# An antibody Fv against a bacterial YwqK family antitoxin

The surface that this antibody covered was a set of strands and their connecting loops on a bacterial YwqK family antitoxin. It offered exposed aromatic rings, several acidic groups, and plenty of arginine and lysine. Nothing was measured in a laboratory: structures and outcomes alike were computed.

The target: MGAEEFGGDGVHVERHRDGSVRARGPVLDGKPEGYWEWFRLDGTKLRSGHFTDGEPVGEWATYDRQGRLYKTTQR

The starting Fv: VH: QITLKESGPTLVKPTQTLTLTCTVSGFSLTDDDVNWIRQPPGKALEWLGVILRDGVLFYNAAFMSRLTITKDNSKNQVVLTMNNMDPVDTATYYCARTDTGTDIQGFDYWGQGTLVTVSS VL: DIQMTQSPSSLSASVGDRVTITCKASQDIDVFLAWYQQKPGKAPKLLIYDATNRFTGVPDRFSGSGYGTDFTFTISSLQPEDIATYFCQQGWMSPPTFGQGTKLEIK

Predicted structure:
């Protein structure tokens, strides 16, 4: 049973209309926390990065439609 | 045809709580997300928060302490509640859809907006 | 938060003119930029997403370009019905943020 079933703290999973994962990552005190991933409708990764206390931090990445690292951005 | 419409009071006194209702048509609240966005007079739009199709919430950190977003899927209604209103909160308030059936990172349909004035 | 800066803040042009509006992001947002049109008293309308893609039903005279931090919105041949405020929005990071807008008028 995944953490997303708790509704608060734990791992949040956001889904596209077809049920595929759109975004996932930890939530702490109602804010994004830790490592987050975003996915396209076809299941390829769109971007990833870290949050601390709801703020993006560190290196963030985008990925091409083949799932390869495309670009990084420092936060 | 996809439509969103904001309704609620247009005048609120300082310290009072604002409650706005977004009524949607042409899509199901179980399919797509609804965002709240406001525009103070003469200033840029500000994203307030979103309720996702599955009921999960994200708020803009700048407003998080004062915001509550809820919805009733069967009534096609999304409700914004904003506590402790101040004159600087005077703005046109919009609700807007995020289509979860596309990869669009934006808001494809918006309501016409409702001006909320905060003054004594 | 990522700041979005538009220029110019207002613009006056004649029917048939090519109109160009720019939007700069305070940090790299890849292609995740949208353009909206808002006529006075009306709901905003999505025109362009992912910097270059026209939304459903948007006329061919509207186009967008750019990548990273510098983005351009173009109306190839201005029509009378294009009187509106135009604004950009980044969809790279939460919270999504908006430019302050460019008010377009016909001479």
């Amino acid at each position: 049973m995944g953490a997303e079933e708790f509704g608060g703290d734990g791992v949040h999973v956001e889904r596209h209309r077809d049920g595929s994962v759109r975004a996932r990552g930890p939530v702490l005190d109602g804010k994004p926390e830790g490592y987050w991933e975003w996915f396209r409708l076809d299941g390829t990764k769109l971007r990833s990065g870290h949050f601390t206390d709801g703020e993006p931090v560190g290196e963030w990445a985008t990925y091409d439609r083949q799932g390869r690292l495309y670009k990084t951005t420092q936060r | 045809q996809i439509t969103l419409k904001e309704s609620g009071p247009t005048l609120v006194k300082p310290t009072q709580t604002l409650t706005l209702t977004c009524t949607v048509s042409g899509f199901s609240l179980t399919d797509d997300d609804v965002n709240w966005i406001r525009q103070p007079p003469g200033k840029a739009l500000e994203w307030l928060g979103v309720i996702l199709r599955d009921g999960v919430l994200f708020y803009n950190a700048a407003f998080m302490s004062r915001l509550t977003i809820t919805k009733d899927n069967s009534k096609n209604q999304v409700v914004l509640t904003m506590n402790n209103m101040d004159p600087v909160d005077t703005a046109t308030y919009y609700c807007a859809r995020t289509d979860t059936g596309t990869d669009i990172q934006g808001f494809d349909y918006w309501g016409q907006g409702t001006l909320v004035t905060v003054s004594s | 938060d990522i700041q979005m800066t538009q220029s110019p803040s207002s613009l006056s042009a004649s029917v048939g003119d090519r109109v160009t509006i720019t939007c700069k992001a305070s940090q790299d947002i890849d292609v995740f930029l949208a353009w909206y049109q808002q006529k006075p008293g009306k709901a905003p309308k999505l025109l362009i997403y992912d910097a270059t893609n026209r939304f459903t039903g948007v006329p061919d005279r509207f186009s967008g370009s750019g990548y990273g931090t510098d983005f351009t919105f173009t109306i190839s041949s201005l029509q009378p019905e294009d009187i509106a405020t135009y604004f950009c929005q980044q969809g790279w990071m939460s919270p999504p943020t908006f430019g302050q807008g460019t008010k377009l008028e016909i001479k």

I'll number sequentially along each chain and label antibody residues heavy or light; the rest belong to the target. Each candidate was compared with the best design so far, the template.

## Heavy CDR2 and the surrounding loops

In the first candidate, heavy aspartate 54 to threonine greatly improved predicted affinity. The CDR2 aspartate had only grazed Val13, whereas threonine lay against His12 and Glu14 and hydrogen-bonded to both. A neutral hydroxyl probably suited this acidic neighborhood better than another negative charge. This became the template.

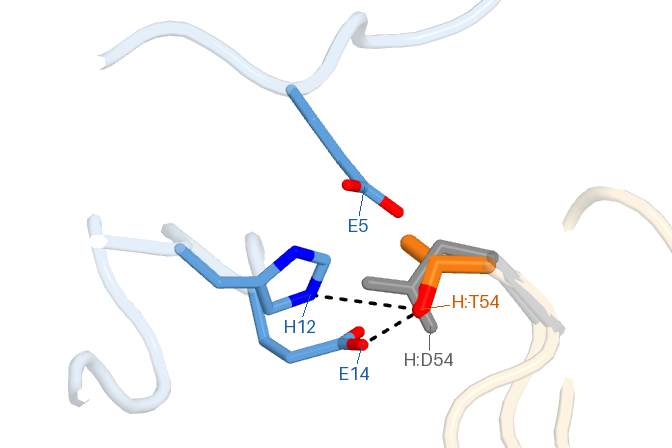
Heavy aspartate 54 (gray) to threonine (orange), with target Glu5, His12 and Glu14 in blue and the old binder laid onto the new pose. Only one of the repeated predictions is pictured each time, with dashes for its possible hydrogen bonds; a bond that most other predictions lack is treated as absent in the text.

The next candidate combined heavy aspartate 32 to tyrosine, leucine 57 to lysine and glycine 101 to aspartate. It was predicted to be a far weaker binder and could not be placed reliably. Removing heavy Asp32's salt bridge to Arg17 may have contributed, but the substitutions were not separated.

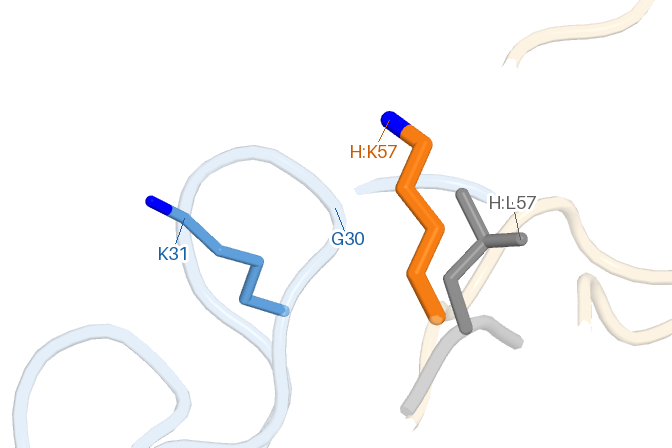
Heavy leucine 57 to lysine, with Gly30 and Lys31.

Let's talk about light methionine 93 to glutamine. It helped predicted binding and was carried forward. In light CDR3, methionine had touched Trp60 and Arg75, while glutamine kept only Arg75. An amide may have been a better neighbor for arginine, though the contacts alone did not explain the gain.

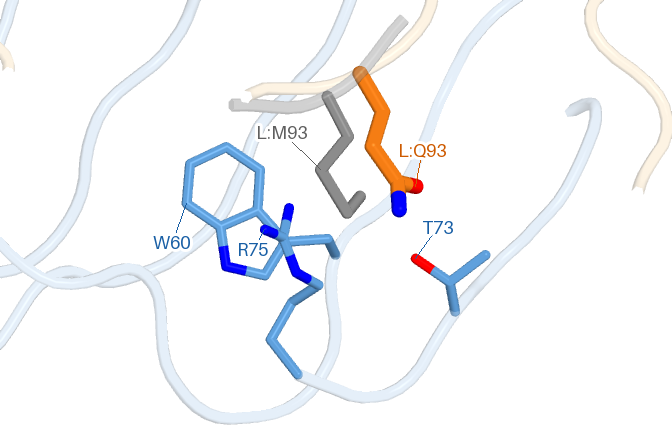
Light methionine 93 to glutamine, with Trp60, Thr73 and Arg75.

Introduced into this template, heavy threonine 54 to aspartate severely compromised modelled affinity. Aspartate hydrogen-bonded to His12, but the bond to Glu14 gave way to a close approach between two carboxylates. Their repulsion was the likely cost, and threonine stayed.

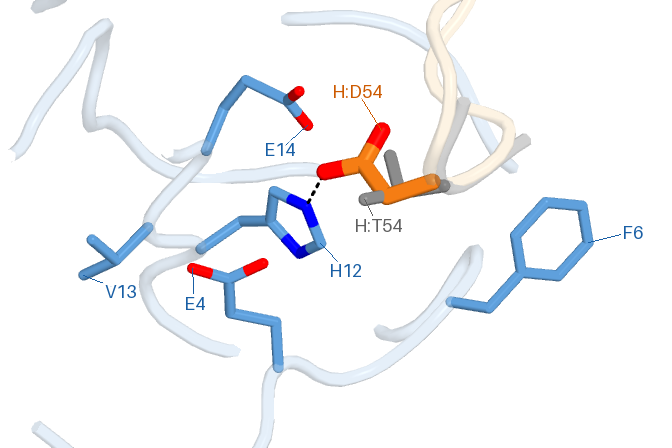
Heavy threonine 54 to aspartate, with His12, Val13 and Glu14.

The heavy phenylalanine 58 to histidine candidate was, by prediction, much the weaker binder. This CDR2 phenylalanine had nestled among Pro32, Trp36, Trp38 and Phe51. Histidine yielded no trustworthy complex, so I can only infer that its smaller, more polar ring fitted that hydrophobic patch poorly.

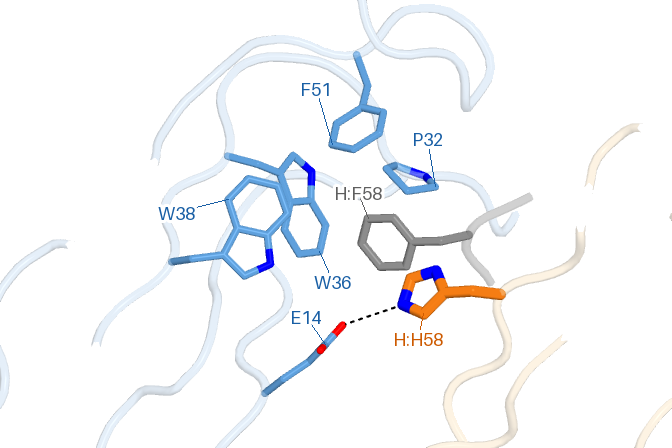
Heavy phenylalanine 58 to histidine, with Pro32, Trp36, Trp38 and Phe51.

Now take heavy aspartate 33 to isoleucine, in CDR1. It left predicted binding about the same and was not kept. A salt bridge with Arg22 dwindled to a faint touch, while heavy Asp31 reached Arg17 and the backbones of heavy Arg53 and Thr54 bonded to Glu14, perhaps compensating.

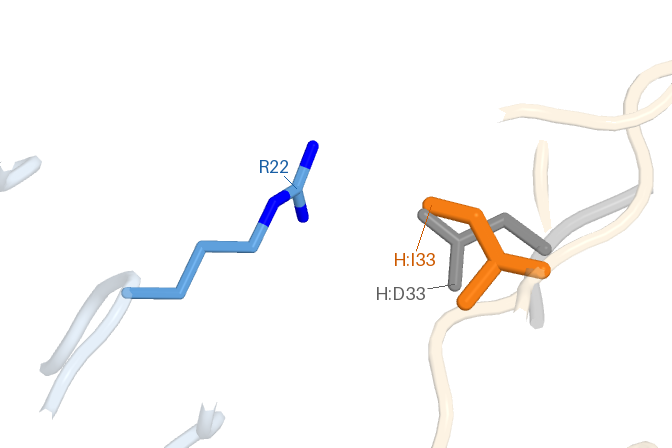
Heavy aspartate 33 to isoleucine, with Arg22.

With heavy tyrosine 59 to phenylalanine, computed affinity was conserved. Either ring rested against Lys31, suggesting that the hydroxyl added little at this end of CDR2. The template kept its tyrosine.

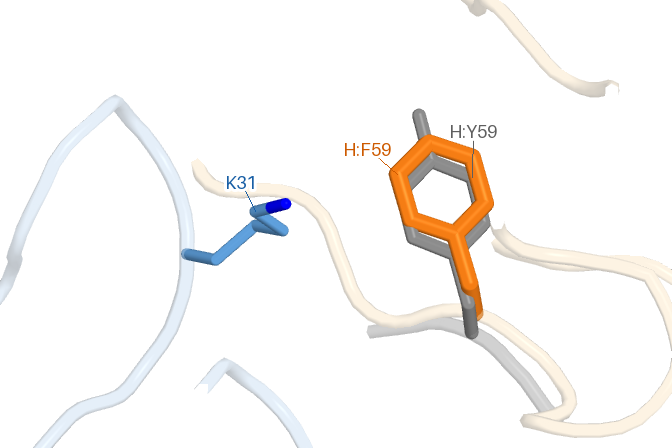
Heavy tyrosine 59 to phenylalanine, with Lys31.

The heavy glycine 55 to alanine candidate was predicted to be neither stronger nor weaker. Glycine had brushed Gly30, and alanine brushed Met1 as well. CDR2 apparently had room for a methyl group but little use for it, and glycine remained.

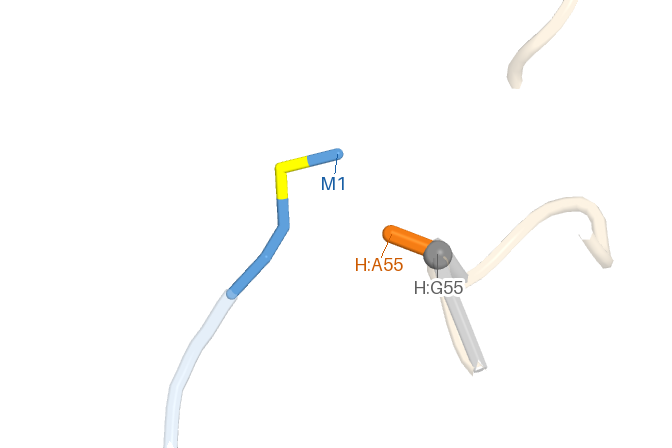
Heavy glycine 55 to alanine, with Met1.

## Heavy CDR3 and the surface around Arg17

Consider heavy arginine 53 to isoleucine, valine 56 to tyrosine and threonine 100 to valine together. They badly hurt predicted binding, and the antibody's position became uncertain. In the template, heavy Arg53 had hydrogen-bonded to the Arg15 backbone, heavy Val56 had met His12, and heavy Thr100 had paired backbones with Arg17. Lost polar groups or added bulk could have been responsible.

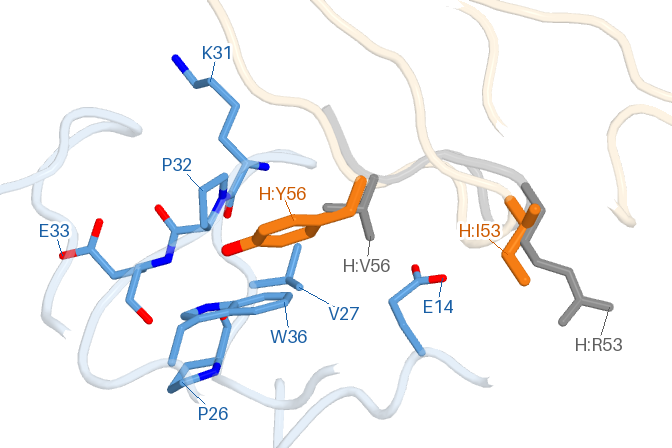
Heavy valine 56 to tyrosine and arginine 53 to isoleucine, laid onto the template's pose, with Glu14, Val27, Lys31 and Trp36.

On its own, heavy threonine 100 to tryptophan sharply reduced expected affinity. Tryptophan leaned on Arg22, but the backbone hydrogen bond with Arg17 disappeared. Heavy Asp103 also lost Arg40 and Leu41, and heavy Arg53 lost Arg15. The large ring seemed to have unseated CDR3.

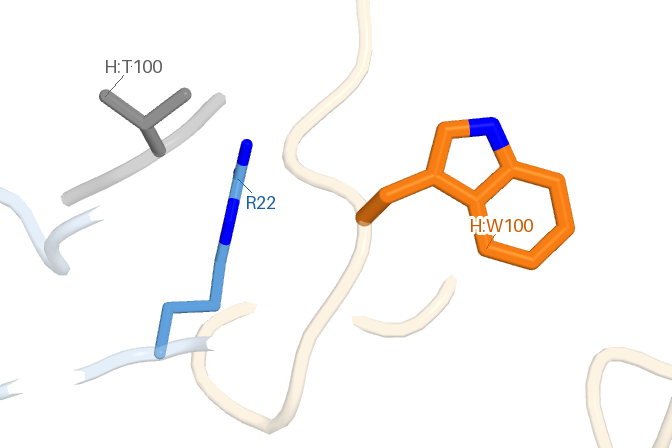
Heavy threonine 100 to tryptophan, with Arg22 and the old binder laid onto the new pose.

Built from the same template, the heavy glycine 101 to valine candidate was a far weaker predicted binder, with no dependable placement. Glycine had merely skimmed Arg17 and Leu41, so its value may have lain in small size or backbone freedom, both of which a branched side chain sacrifices.

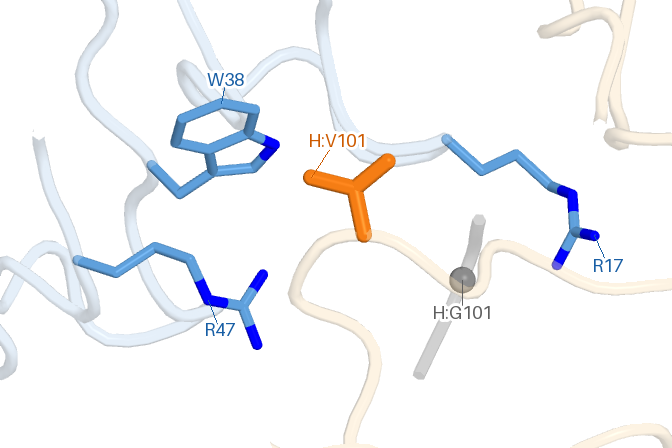
Heavy glycine 101 to valine, laid onto the template's pose, with Arg17, Trp38 and Arg47.

Let's turn to heavy glutamine 105 to aspartate. It hardly changed modelled binding and was not retained. Glutamine had been at the fringe of Leu46 and Arg47, and aspartate made no lasting contact. An acid near an arginine did not guarantee a salt bridge.

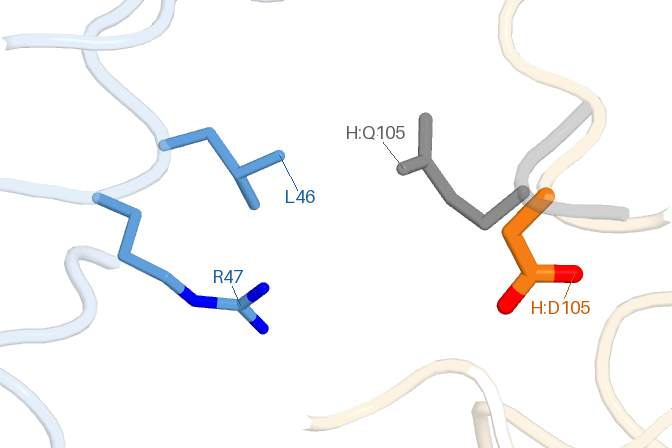
Heavy glutamine 105 to aspartate, with Leu46 and Arg47.

Introduced together, heavy aspartate 32 to phenylalanine, valine 56 to tyrosine and phenylalanine 58 to methionine greatly lowered predicted affinity. No reliable complex emerged. The candidate had removed a charged partner for Arg17, enlarged the residue beside His12 and taken the ring from the Trp36 patch; any of these could have mattered.

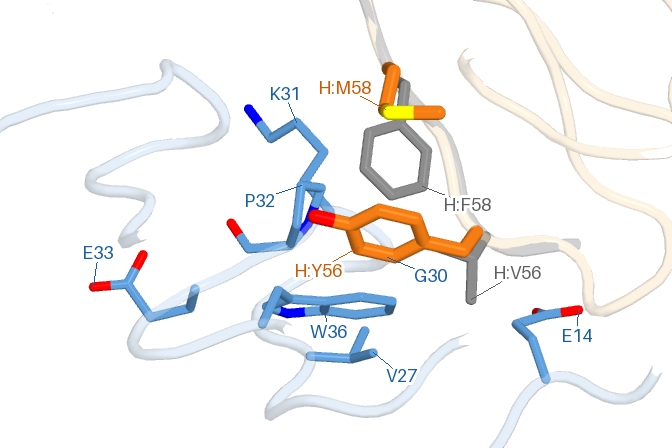
Heavy valine 56 to tyrosine and phenylalanine 58 to methionine, laid onto the template's pose, with Val27, Pro32 and Trp36.

The heavy aspartate 32 to threonine candidate was the weaker binder in the prediction. Aspartate had formed a salt bridge from CDR1 to Arg17, whereas threonine found no steady partner. Heavy Asp31 came into contact with Arg17, but apparently could not replace that charge pair.

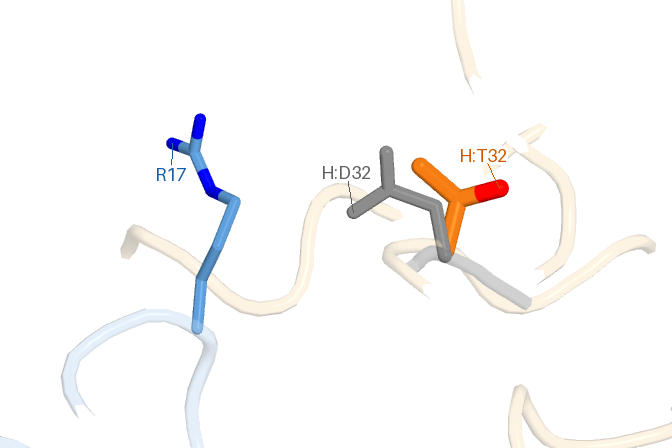
Heavy aspartate 32 to threonine, with Arg17.

Now consider heavy threonine 100 to aspartate, heavy aspartate 103 to serine and light serine 94 to phenylalanine. Together they hurt computed binding greatly. Heavy Asp100 gained a salt bridge with Arg17, but heavy Asp99 lost its own. Heavy Ser103 bonded through its backbone to Arg22, giving up the contacts with Arg40 and Leu41. Light Phe94 kept a backbone bond to Arg75 and reached Trp38. The new contacts seemingly did not repay the losses.

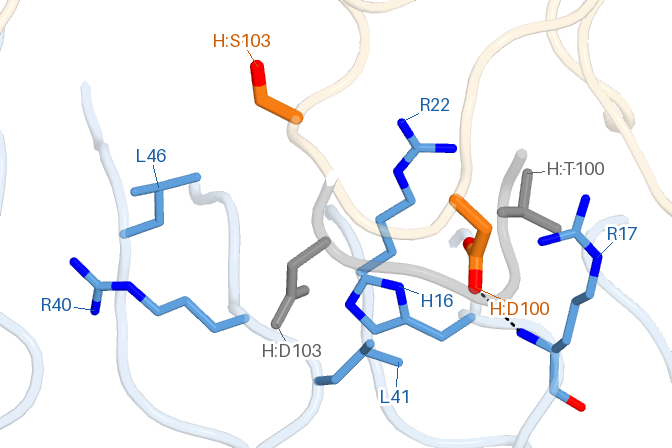
Heavy threonine 100 to aspartate and aspartate 103 to serine, with His16, Arg17, Arg22, Arg40 and Leu41.

## Light CDR3 and the heavy loops

Combining heavy aspartate 32 to asparagine, heavy glycine 101 to serine and light glutamine 93 to methionine gave a much lower predicted affinity. Heavy Asn32 offered Arg17 a hydrogen bond in place of a salt bridge, heavy Ser101 pressed against that arginine, and light Met93 touched Thr73 as well as Arg75. Earlier single substitutions made the lost charge and restored methionine plausible suspects, without clearing the serine.

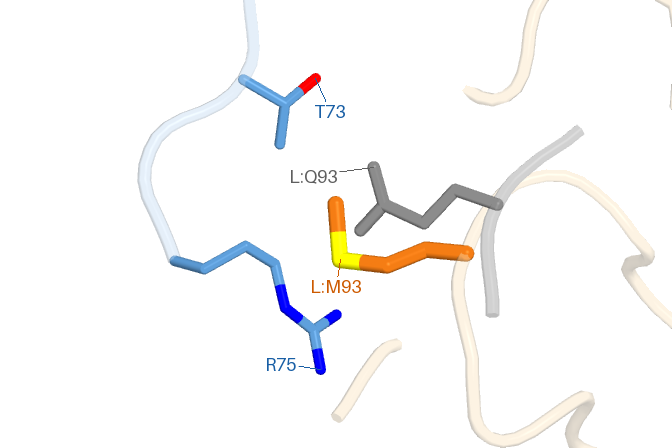
Light glutamine 93 to methionine, with Thr73 and Arg75.

Another candidate carried heavy aspartate 33 to glutamate, heavy leucine 57 to glutamine and light tryptophan 92 to aspartate. It was the stronger predicted binder and became the template. Heavy Glu33 preserved the Arg22 salt bridge, and heavy Gln57 the backbone pairing with Gly30. Light Asp92 kept its backbone bond to Arg47 but traded ring contacts with Thr62 and Tyr70 for a salt bridge to Lys71. Heavy Asp103 also gained one with Arg65. Better charge matching was a plausible explanation, though no single substitution could take the credit.

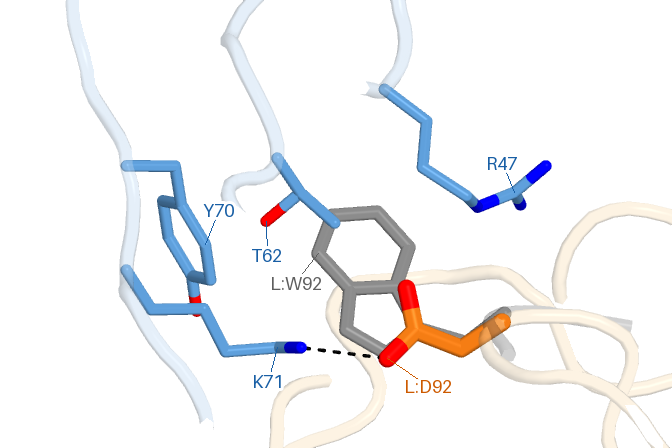
Light tryptophan 92 to aspartate, with Arg47, Thr62, Tyr70 and Lys71.

Let's talk about light aspartate 92 to glutamate. It made no appreciable difference to predicted binding, so aspartate stayed. Glutamate retained the bonds to Arg47 and Lys71 and added one to Thr62, while heavy Arg53 lost its bonds to the target backbone. Either acid seemed long enough for Lys71.

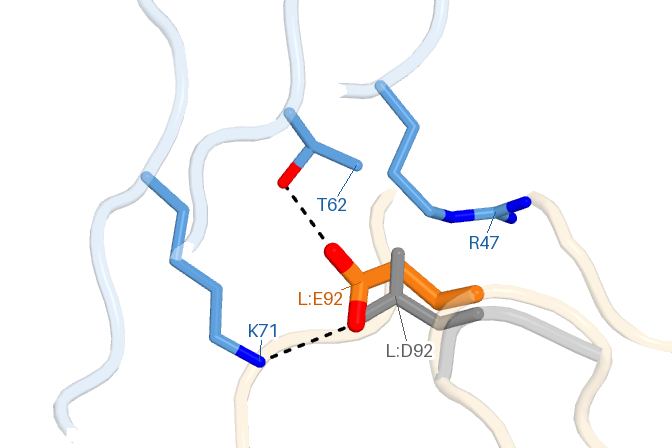
Light aspartate 92 to glutamate, with Arg47, Thr62 and Lys71.

## The whole interface

The best design ranked far above the start in predicted binding. It differed by heavy Glu33, Thr54 and Gln57, and light Asp92 and Gln93.

Its sequence: VH: QITLKESGPTLVKPTQTLTLTCTVSGFSLTDDEVNWIRQPPGKALEWLGVILRTGVQFYNAAFMSRLTITKDNSKNQVVLTMNNMDPVDTATYYCARTDTGTDIQGFDYWGQGTLVTVSS VL: DIQMTQSPSSLSASVGDRVTITCKASQDIDVFLAWYQQKPGKAPKLLIYDATNRFTGVPDRFSGSGYGTDFTFTISSLQPEDIATYFCQQGDQSPPTFGQGTKLEIK

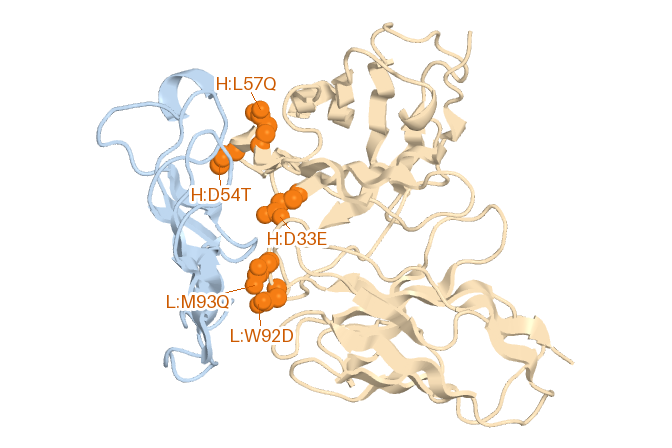
The final complex, with the target pale blue, the antibody pale orange and side chains that differ from the start as orange spheres.

So what did this target want? The predictions favored a small, neutral hydrogen-bonding residue at heavy 54 beside Glu14, a hydrophobic aromatic ring at heavy 58, and an acid at heavy 32 facing Arg17. In heavy CDR3 they favored compact Thr100 and Gly101, flanked by Asp99 and Asp103, both paired with target arginines. Light 93 did better as glutamine than methionine, and either acid served at light 92.

Heavy 33, 55, 59 and 105 tolerated the substitutions tried. What the predictions argued against was negative charge at heavy 54, a polar ring at heavy 58, a neutral residue at heavy 32, and bulk at heavy 100 or 101.